# Substitutions in a minibinder against a DUF4252 protein

A tyrosine on one of the target's helices marks this site, with leucines nearby and charged residues around the edges. The target is a DUF4252 domain-containing protein from a Flavobacteriia bacterium, and the binder is a 64-residue minibinder with two helices. Every structure and binding effect here is computed rather than measured.

Target: MKNLASFLLLLLSFHSTGQGLKLTNAIVIAQFERPEDRYTIELNTTQILSNLGIKAQPSLNFLKQGANINNLTSDSLRENIKAKGYDTYLFVNVKGYDRKFKVSKAKINVSEILERESIYKIYRDESTSISFEFLFFKNNEMIFSDLIKVSNISNRDAVIKKYRKVLEARAQKKWIN

Starting binder: MSIVDEIFKEFNKISPDFIEELNKLIFKVAEKGKDSEEGKKIMDLIIKVYRAFYDVQDKLFSLR

Predicted structure:
Amino acid sequence: MKNLASFLLLLLSFHSTGQGLKLTNAIVIAQFERPEDRYTIELNTTQILSNLGIKAQPSLNFLKQGANINNLTSDSLRENIKAKGYDTYLFVNVKGYDRKFKVSKAKINVSEILERESIYKIYRDESTSISFEFLFFKNNEMIFSDLIKVSNISNRDAVIKKYRKVLEARAQKKWIN
Amino acid sequence: MSIVDEIFKEFNKISPDFIEELNKLIFKVAEKGKDSEEGKKIMDLIIKVYRAFYDVQDKLFSLR
Repeated sequence: MKNLASFLLLLLSFHSTGQGLKLTNAIVIAQFERPEDRYTIELNTTQILSNLGIKAQPSLNFLKQGANINNLTSDSLRENIKAKGYDTYLFVNVKGYDRKFKVSKAKINVSEILERESIYKIYRDESTSISFEFLFFKNNEMIFSDLIKVSNISNRDAVIKKYRKVLEARAQKKWIN
Repeated sequence: MSIVDEIFKEFNKISPDFIEELNKLIFKVAEKGKDSEEGKKIMDLIIKVYRAFYDVQDKLFSLR
């Protein structure tokens, strides 16, 4: 091992937030009003990430069914997740329906995102579009955020099918390079 | 190509269709009986399938 200066330079490199995202792993956490919507988004998002060569698992694999996702902050669970090779939390949320949304530039921490109560469903009757927000955290700090819009929807199945297509294209373009 | 890489590739090929059917089942249970004791037990079983699927995926990934 070289000198202390070399080690300190490596540590400073790990504090480069806001650089391009080269996603290698993620625990996928979806926030929705209903458990079945959460399960569905985690399942589909995780599979898409795996298809792109990203090591991924849904948060459901680490929590009891119906458990509060705030349990993801417990030290024992975080150590278990880290021991399995995961250091990145990806939160998937609905930003809203039918309007144009922008990715948030506000920095928030994991506790703040976990305190938010979701009122959203994958499909809301009469909506024609839905926007999903993606928040990426390492070491309890948000390192990246993104947004996709799924349009021309008429039912829940259409949202899920189009979500998969739009997300795969977006992640390929923005998340692995 | 190693056998692990080959199997991982094939697993990812069949996964979208499997997940589509699992989504349908999850929503059917939620619509028909999520509030009943029977519905809750059935959802628990479906979630065990979900977990096993991703456990296999994760292990295949780690063997690569």

Each trial modifies the parent sequence, meaning the best design so far.

## Trial 1: K48S

Our calculations indicate that K48S is neutral toward complex formation. Neither lysine nor serine at this second-helix position touches the target consistently. Binder Ile47 loses contact with target Leu60 at no apparent cost, and the parent sequence stays.

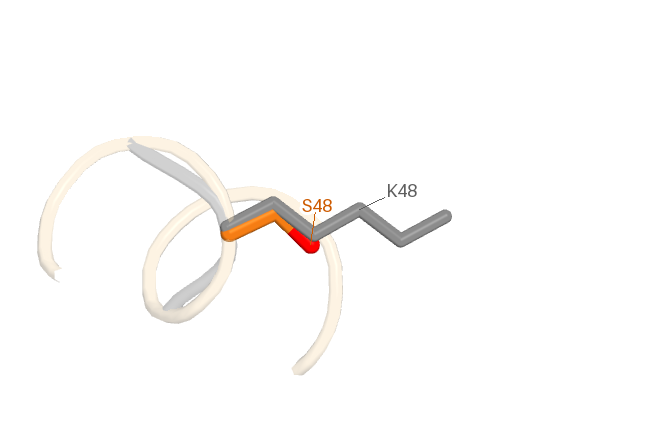
K48S, with no target residue near enough to draw; close-ups show old side chains in gray, new ones in orange and target residues in blue. Only one of the repeated predictions is pictured each time, with dashes for its possible hydrogen bonds; the text counts only contacts that most of the models share.

## Trial 2: Y50R

The predicted outcome of Y50R is a loss of binding. Binder Tyr50, in the second helix, rests against target Tyr39, Leu43, Pro58 and Leu60 and hydrogen-bonds to the backbone of Tyr39 and Leu43. The variant has no reliable modelled pose, but a flexible, charged arginine probably suits this hydrophobic patch poorly. Tyrosine stays.

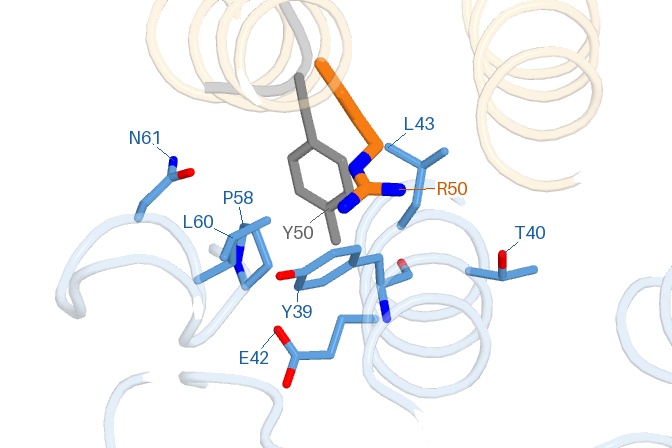
Y50R laid onto the earlier pose, near target Tyr39, Leu43, Pro58 and Leu60.

## Trial 3: F27P and D55E

With F27P and D55E in place, the binder is expected to bind far worse. Binder Phe27, in the first helix, lies against target Glu36, Thr40, Arg156 and Ile160, while binder Asp55 only grazes target Asn61. The variant cannot be placed with confidence. Proline removes the ring and may disrupt the helix, making it the likelier cause, though neither substitution is tested alone. Both are dropped.

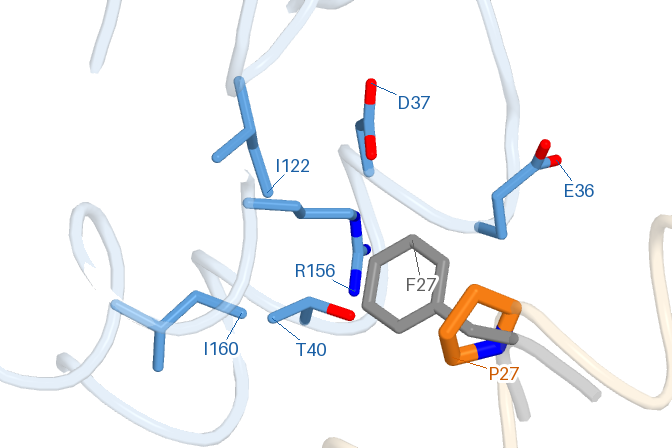
F27P beside target Glu36, Thr40, Arg156 and Ile160.

## Trial 4: A30I

Against the parent sequence, A30I is at a large disadvantage in predicted binding. Binder Ala30 sits against target Glu36 late in the first helix. No dependable pose emerges with isoleucine, whose branched side chain may be too bulky for the space. Alanine stays.

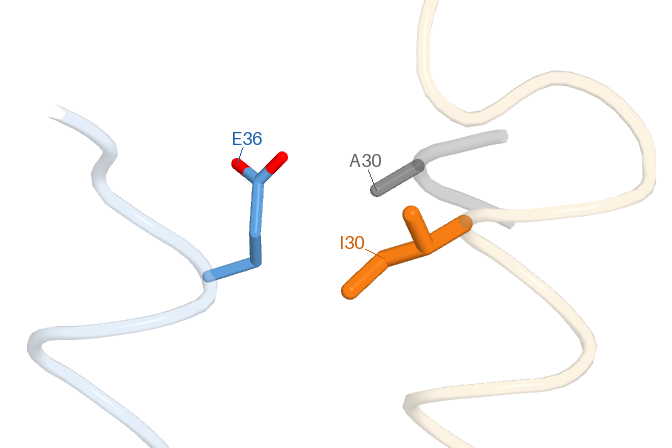
A30I beside target Glu36.

## Trial 5: E31D

Our calculations indicate that E31D favors complex formation. Both acids form a salt bridge from the end of the first helix to target Arg156. Elsewhere, backbone hydrogen bonds appear from binder Arg51 to target Asn61 and from binder Tyr54 to target Gln57. The shorter acid may keep the charge pair while letting the binder settle differently. E31D is carried forward.

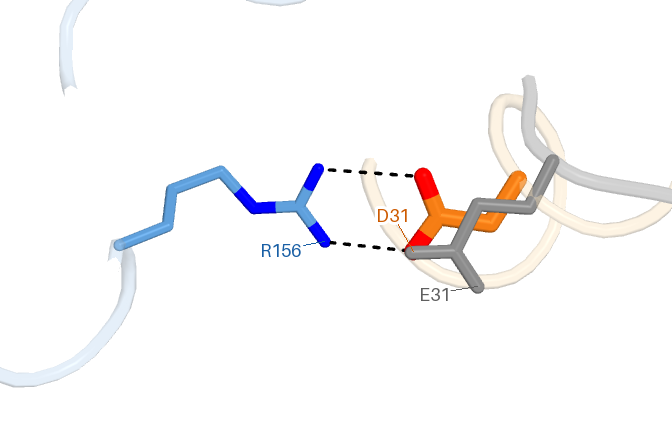
E31D beside target Arg156.

## Trial 6: K34R

The computed outcome of K34R is no real change in binding. Binder Lys34, in the loop between the helices, has no persistent target contact in this parent sequence. Arginine forms a salt bridge with target Glu36 but also touches the like-charged target Arg34, so attraction and repulsion may cancel. Lysine stays.

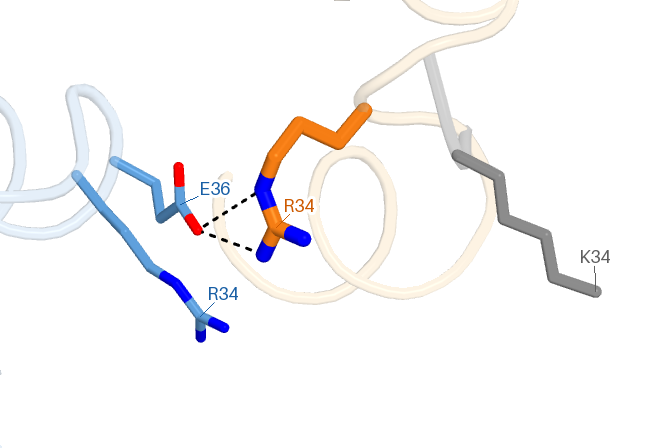
Binder K34R beside target Arg34 and Glu36.

## Trial 7: Y54F

With Y54F in place, the binder is predicted to bind better. Binder Tyr54, in the second helix, hydrogen-bonds to the backbone of target Leu43 and Gln47. Phenylalanine gives up those bonds but keeps the ring against target Leu43, Thr46, Gln47 and Pro58, along with the backbone bond to target Gln57. The hydroxyl may cost more to bury than its bonds repay. Y54F joins the parent sequence.

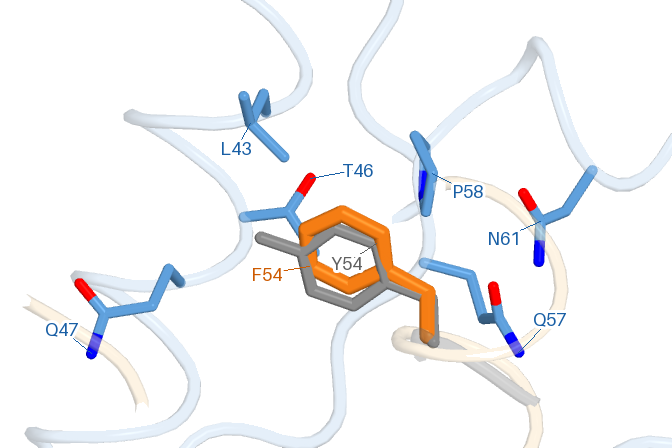
Y54F among target Leu43, Thr46, Gln47 and Pro58.

## Trial 8: F54L

Between F54L and the parent sequence, the modelled binding advantage goes to the parent. Leucine still touches target Thr46 and Gln47 but loses Leu43, Pro58 and the backbone bond to Gln57. The first helix also changes partners: binder Ile19 and Leu22 leave target Leu43, and binder Glu20 gains a salt bridge with target Lys161. A broad ring seems necessary to span this patch, so phenylalanine stays.

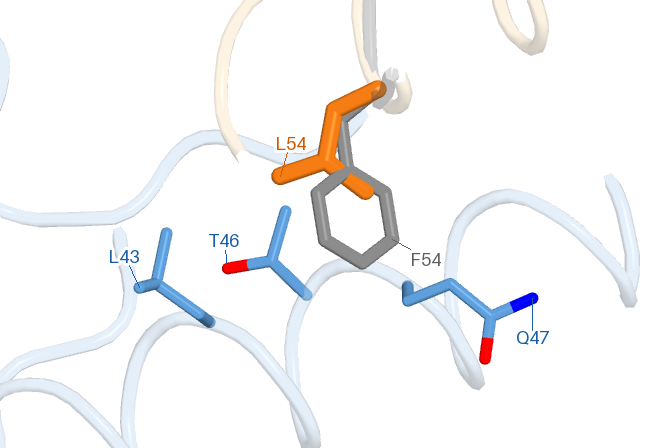
F54L near target Leu43, Thr46 and Gln47, with the old binder laid onto the new pose.

## Trial 9: N23T

In our calculations, N23T neither favors nor disfavors complex formation. Binder Asn23, in the first helix, hydrogen-bonds to target Asn44. Threonine keeps that bond and adds contact with target Thr40 and Ile160. The contacts do not explain why this brings no gain, and asparagine stays.

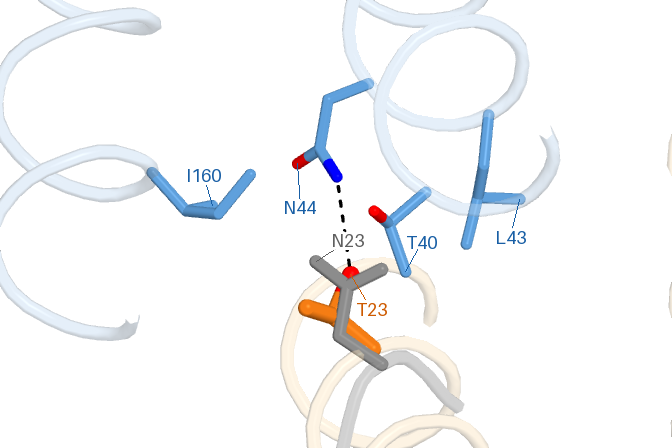
N23T near target Thr40, Asn44 and Ile160.

## Trial 10: R51N and Q57N

The predicted outcome of R51N with Q57N, both in the second helix, is a gain in binding. Binder Asn51 keeps arginine's backbone-mediated bonds with target Leu60 and Asn61, loses the one to Leu63, and adds a hydrogen bond to Asn61. Binder Asn57 keeps glutamine's hydrogen bond to target Ser50, with less surface contact. Elsewhere, binder Asn23 gains a bond to target Thr40, while binder Asp44 loses its bond to target Gln65.

Shorter side chains may give up less freedom on binding, but the contributions cannot be separated. Both substitutions are carried forward.

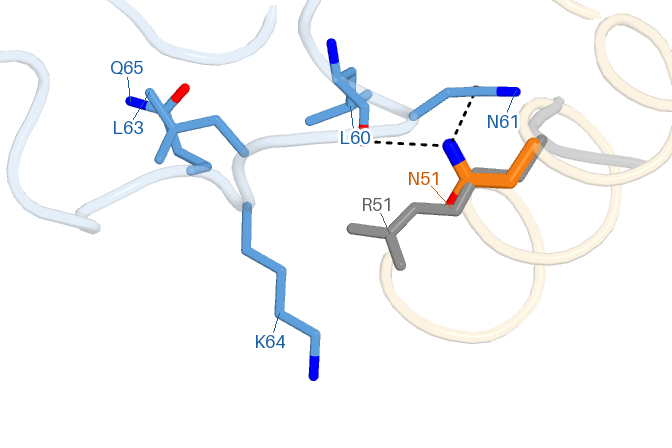
R51N near target Leu60, Asn61 and Leu63.

## Trial 11: N23T

With N23T in the updated parent sequence, the binder is expected to bind about the same. Threonine keeps the bond to target Asn44, loses the bond to Thr40, and trades contact with Leu43 for Ile160. Either small polar side chain appears adequate, and asparagine stays.

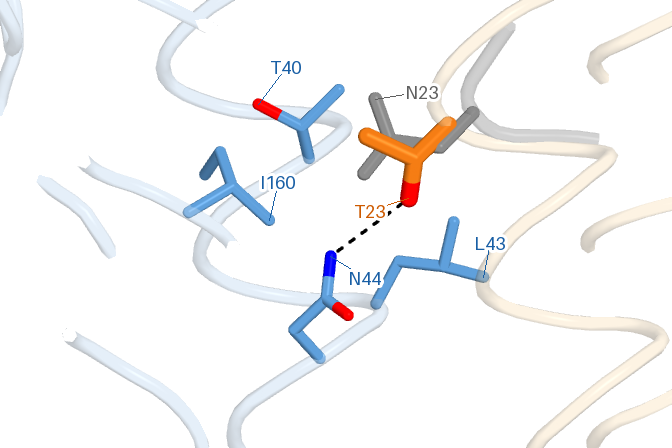
N23T near target Thr40, Leu43, Asn44 and Ile160.

## Trial 12: I19V and F54R

Against the parent sequence, I19V with F54R falls far behind in predicted binding. Binder Val19, in the first helix, keeps isoleucine's contacts with target Asn44 and Gln47 but loses Leu43. Binder Arg54 leaves the ring's patch of target Leu43, Thr46 and Pro58 and lies against target Gln57. The loss at position 54 echoes F54L, though valine may share the blame. Neither substitution is kept.

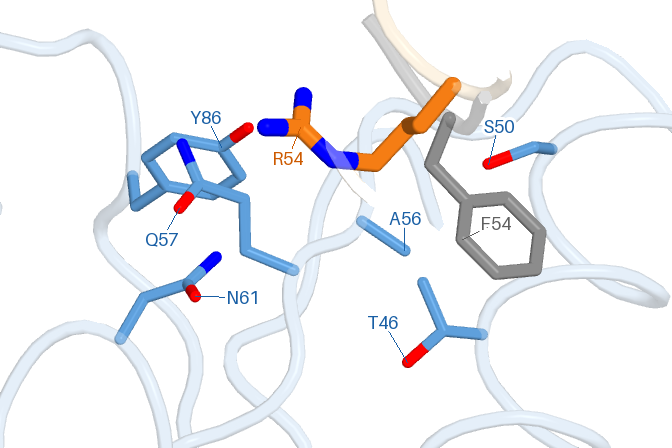
F54R near target Thr46 and Gln57, with the old binder laid onto the new pose.

## Trial 13: S62D

Our calculations indicate that S62D leaves complex formation about as favorable. Near the end of the second helix, serine's hydrogen bond to target Lys55 becomes a salt bridge. Binder Asp58 already pairs with that lysine, so another acid may add little. Serine stays.

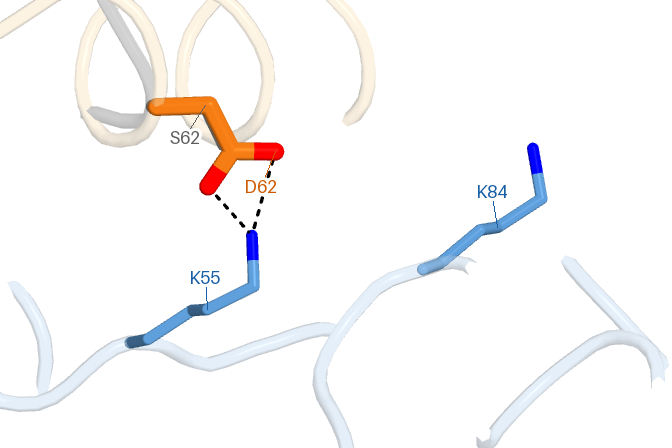
S62D near target Lys55 and Lys84.

## Trial 14: F8Y

The modelled outcome of F8Y is essentially unchanged binding. Either ring, early in the first helix, only brushes target Ser50, and the added hydroxyl gains no target partner. Phenylalanine stays.

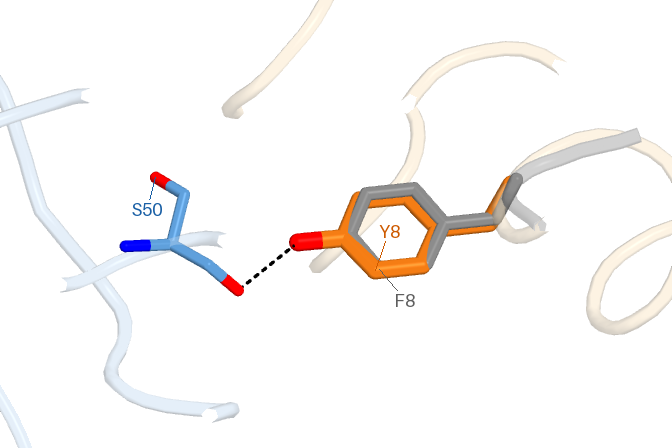
F8Y near target Ser50.

## Trial 15: K34R

With K34R in the current parent sequence, predicted binding is about the same. Binder Lys34 now forms a salt bridge with target Glu36 itself. Arginine reproduces it while bringing positive charge close to target Arg34, so it seems to offer nothing extra. Lysine stays.

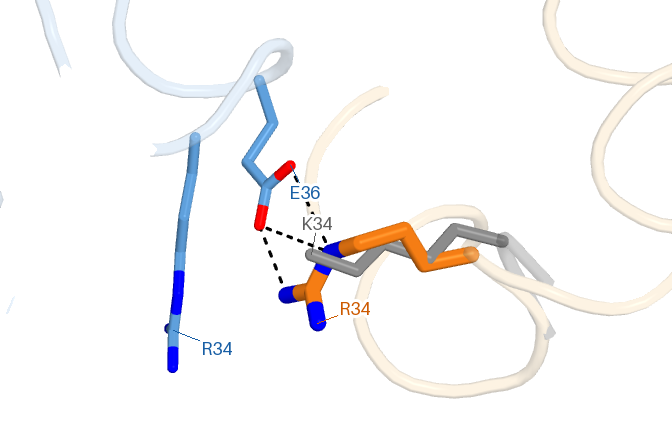
Binder K34R near target Arg34 and Glu36.

## Trial 16: L22Y

Between L22Y and the parent sequence, computed binding favors the parent. Both residues make only marginal contact with target Leu43. With tyrosine, neighboring binder Asn23 loses its contacts with target Thr40 and Leu43, although binder Asp55 gains a hydrogen bond to target Asn61. The larger ring may displace the first helix. Leucine stays.

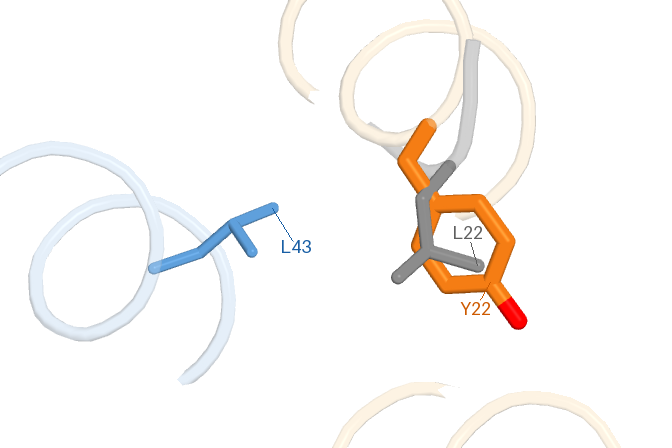
L22Y beside target Leu43.

## Trial 17: K40E

Our calculations indicate that K40E is neutral toward complex formation. Neither residue at this second-helix position engages the target consistently, which probably explains why the charge reversal is tolerated. Lysine stays.

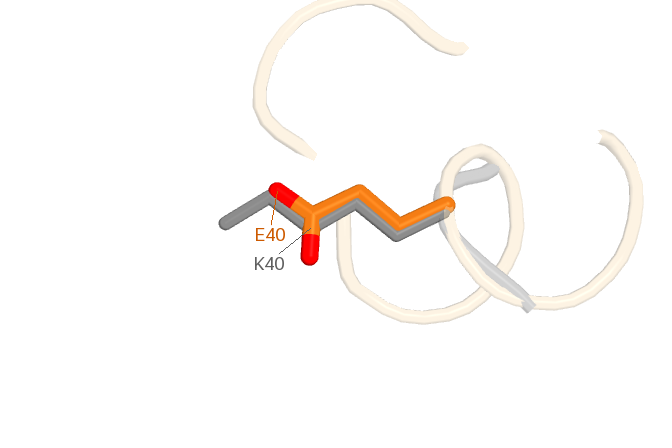
K40E, with no target residue near enough to draw.

## The final design and what the target wants

The best design is the one from trial 10, carrying E31D, R51N, Y54F and Q57N. It is predicted to bind far better than the starting binder, with a confidently modelled interface.

Final binder: MSIVDEIFKEFNKISPDFIEELNKLIFKVADKGKDSEEGKKIMDLIIKVYNAFFDVNDKLFSLR

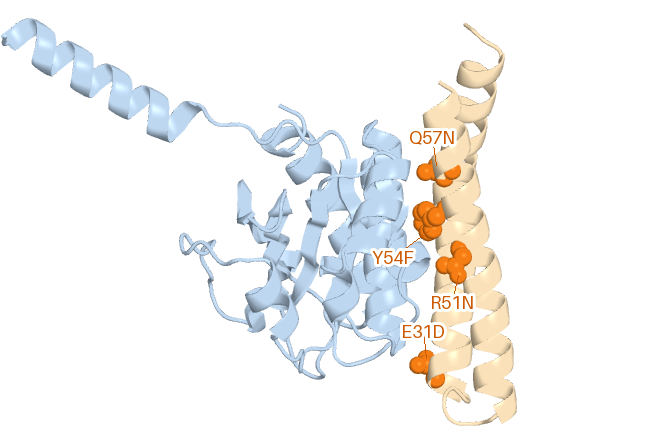
The final complex, with the target in pale blue, the binder in pale orange and side chains that differ from the start as orange spheres.

The predictions favor aromatic rings over the hydrophobic patch formed by target Tyr39, Leu43, Pro58 and Leu60. Binder position 50 does better with tyrosine than arginine, and position 54 does better with phenylalanine than tyrosine or leucine. Binder Ile19, Ile26, Met43 and Ile47 surround this patch, while Phe27 reaches target Ile160 and Phe61 covers target Gly53 to Lys55. None of these supporting residues is varied alone.

Around that core, the predictions favor short polar side chains on the binder: aspartate at 31 facing target Arg156, asparagine or threonine at 23 facing target Asn44, and asparagines at 51 and 57, tested only together, facing target Asn61 and Ser50. Binder Lys34 and Asp58 complement target Glu36 and Lys55, but arginine at 34 or an extra acid at 62 brings no predicted gain. Positions 8, 40 and 48 tolerate the substitutions tried.

The predictions argue against added bulk at binder positions 22 and 30, against losing the ring at 50 or 54, and probably against proline in place of Phe27.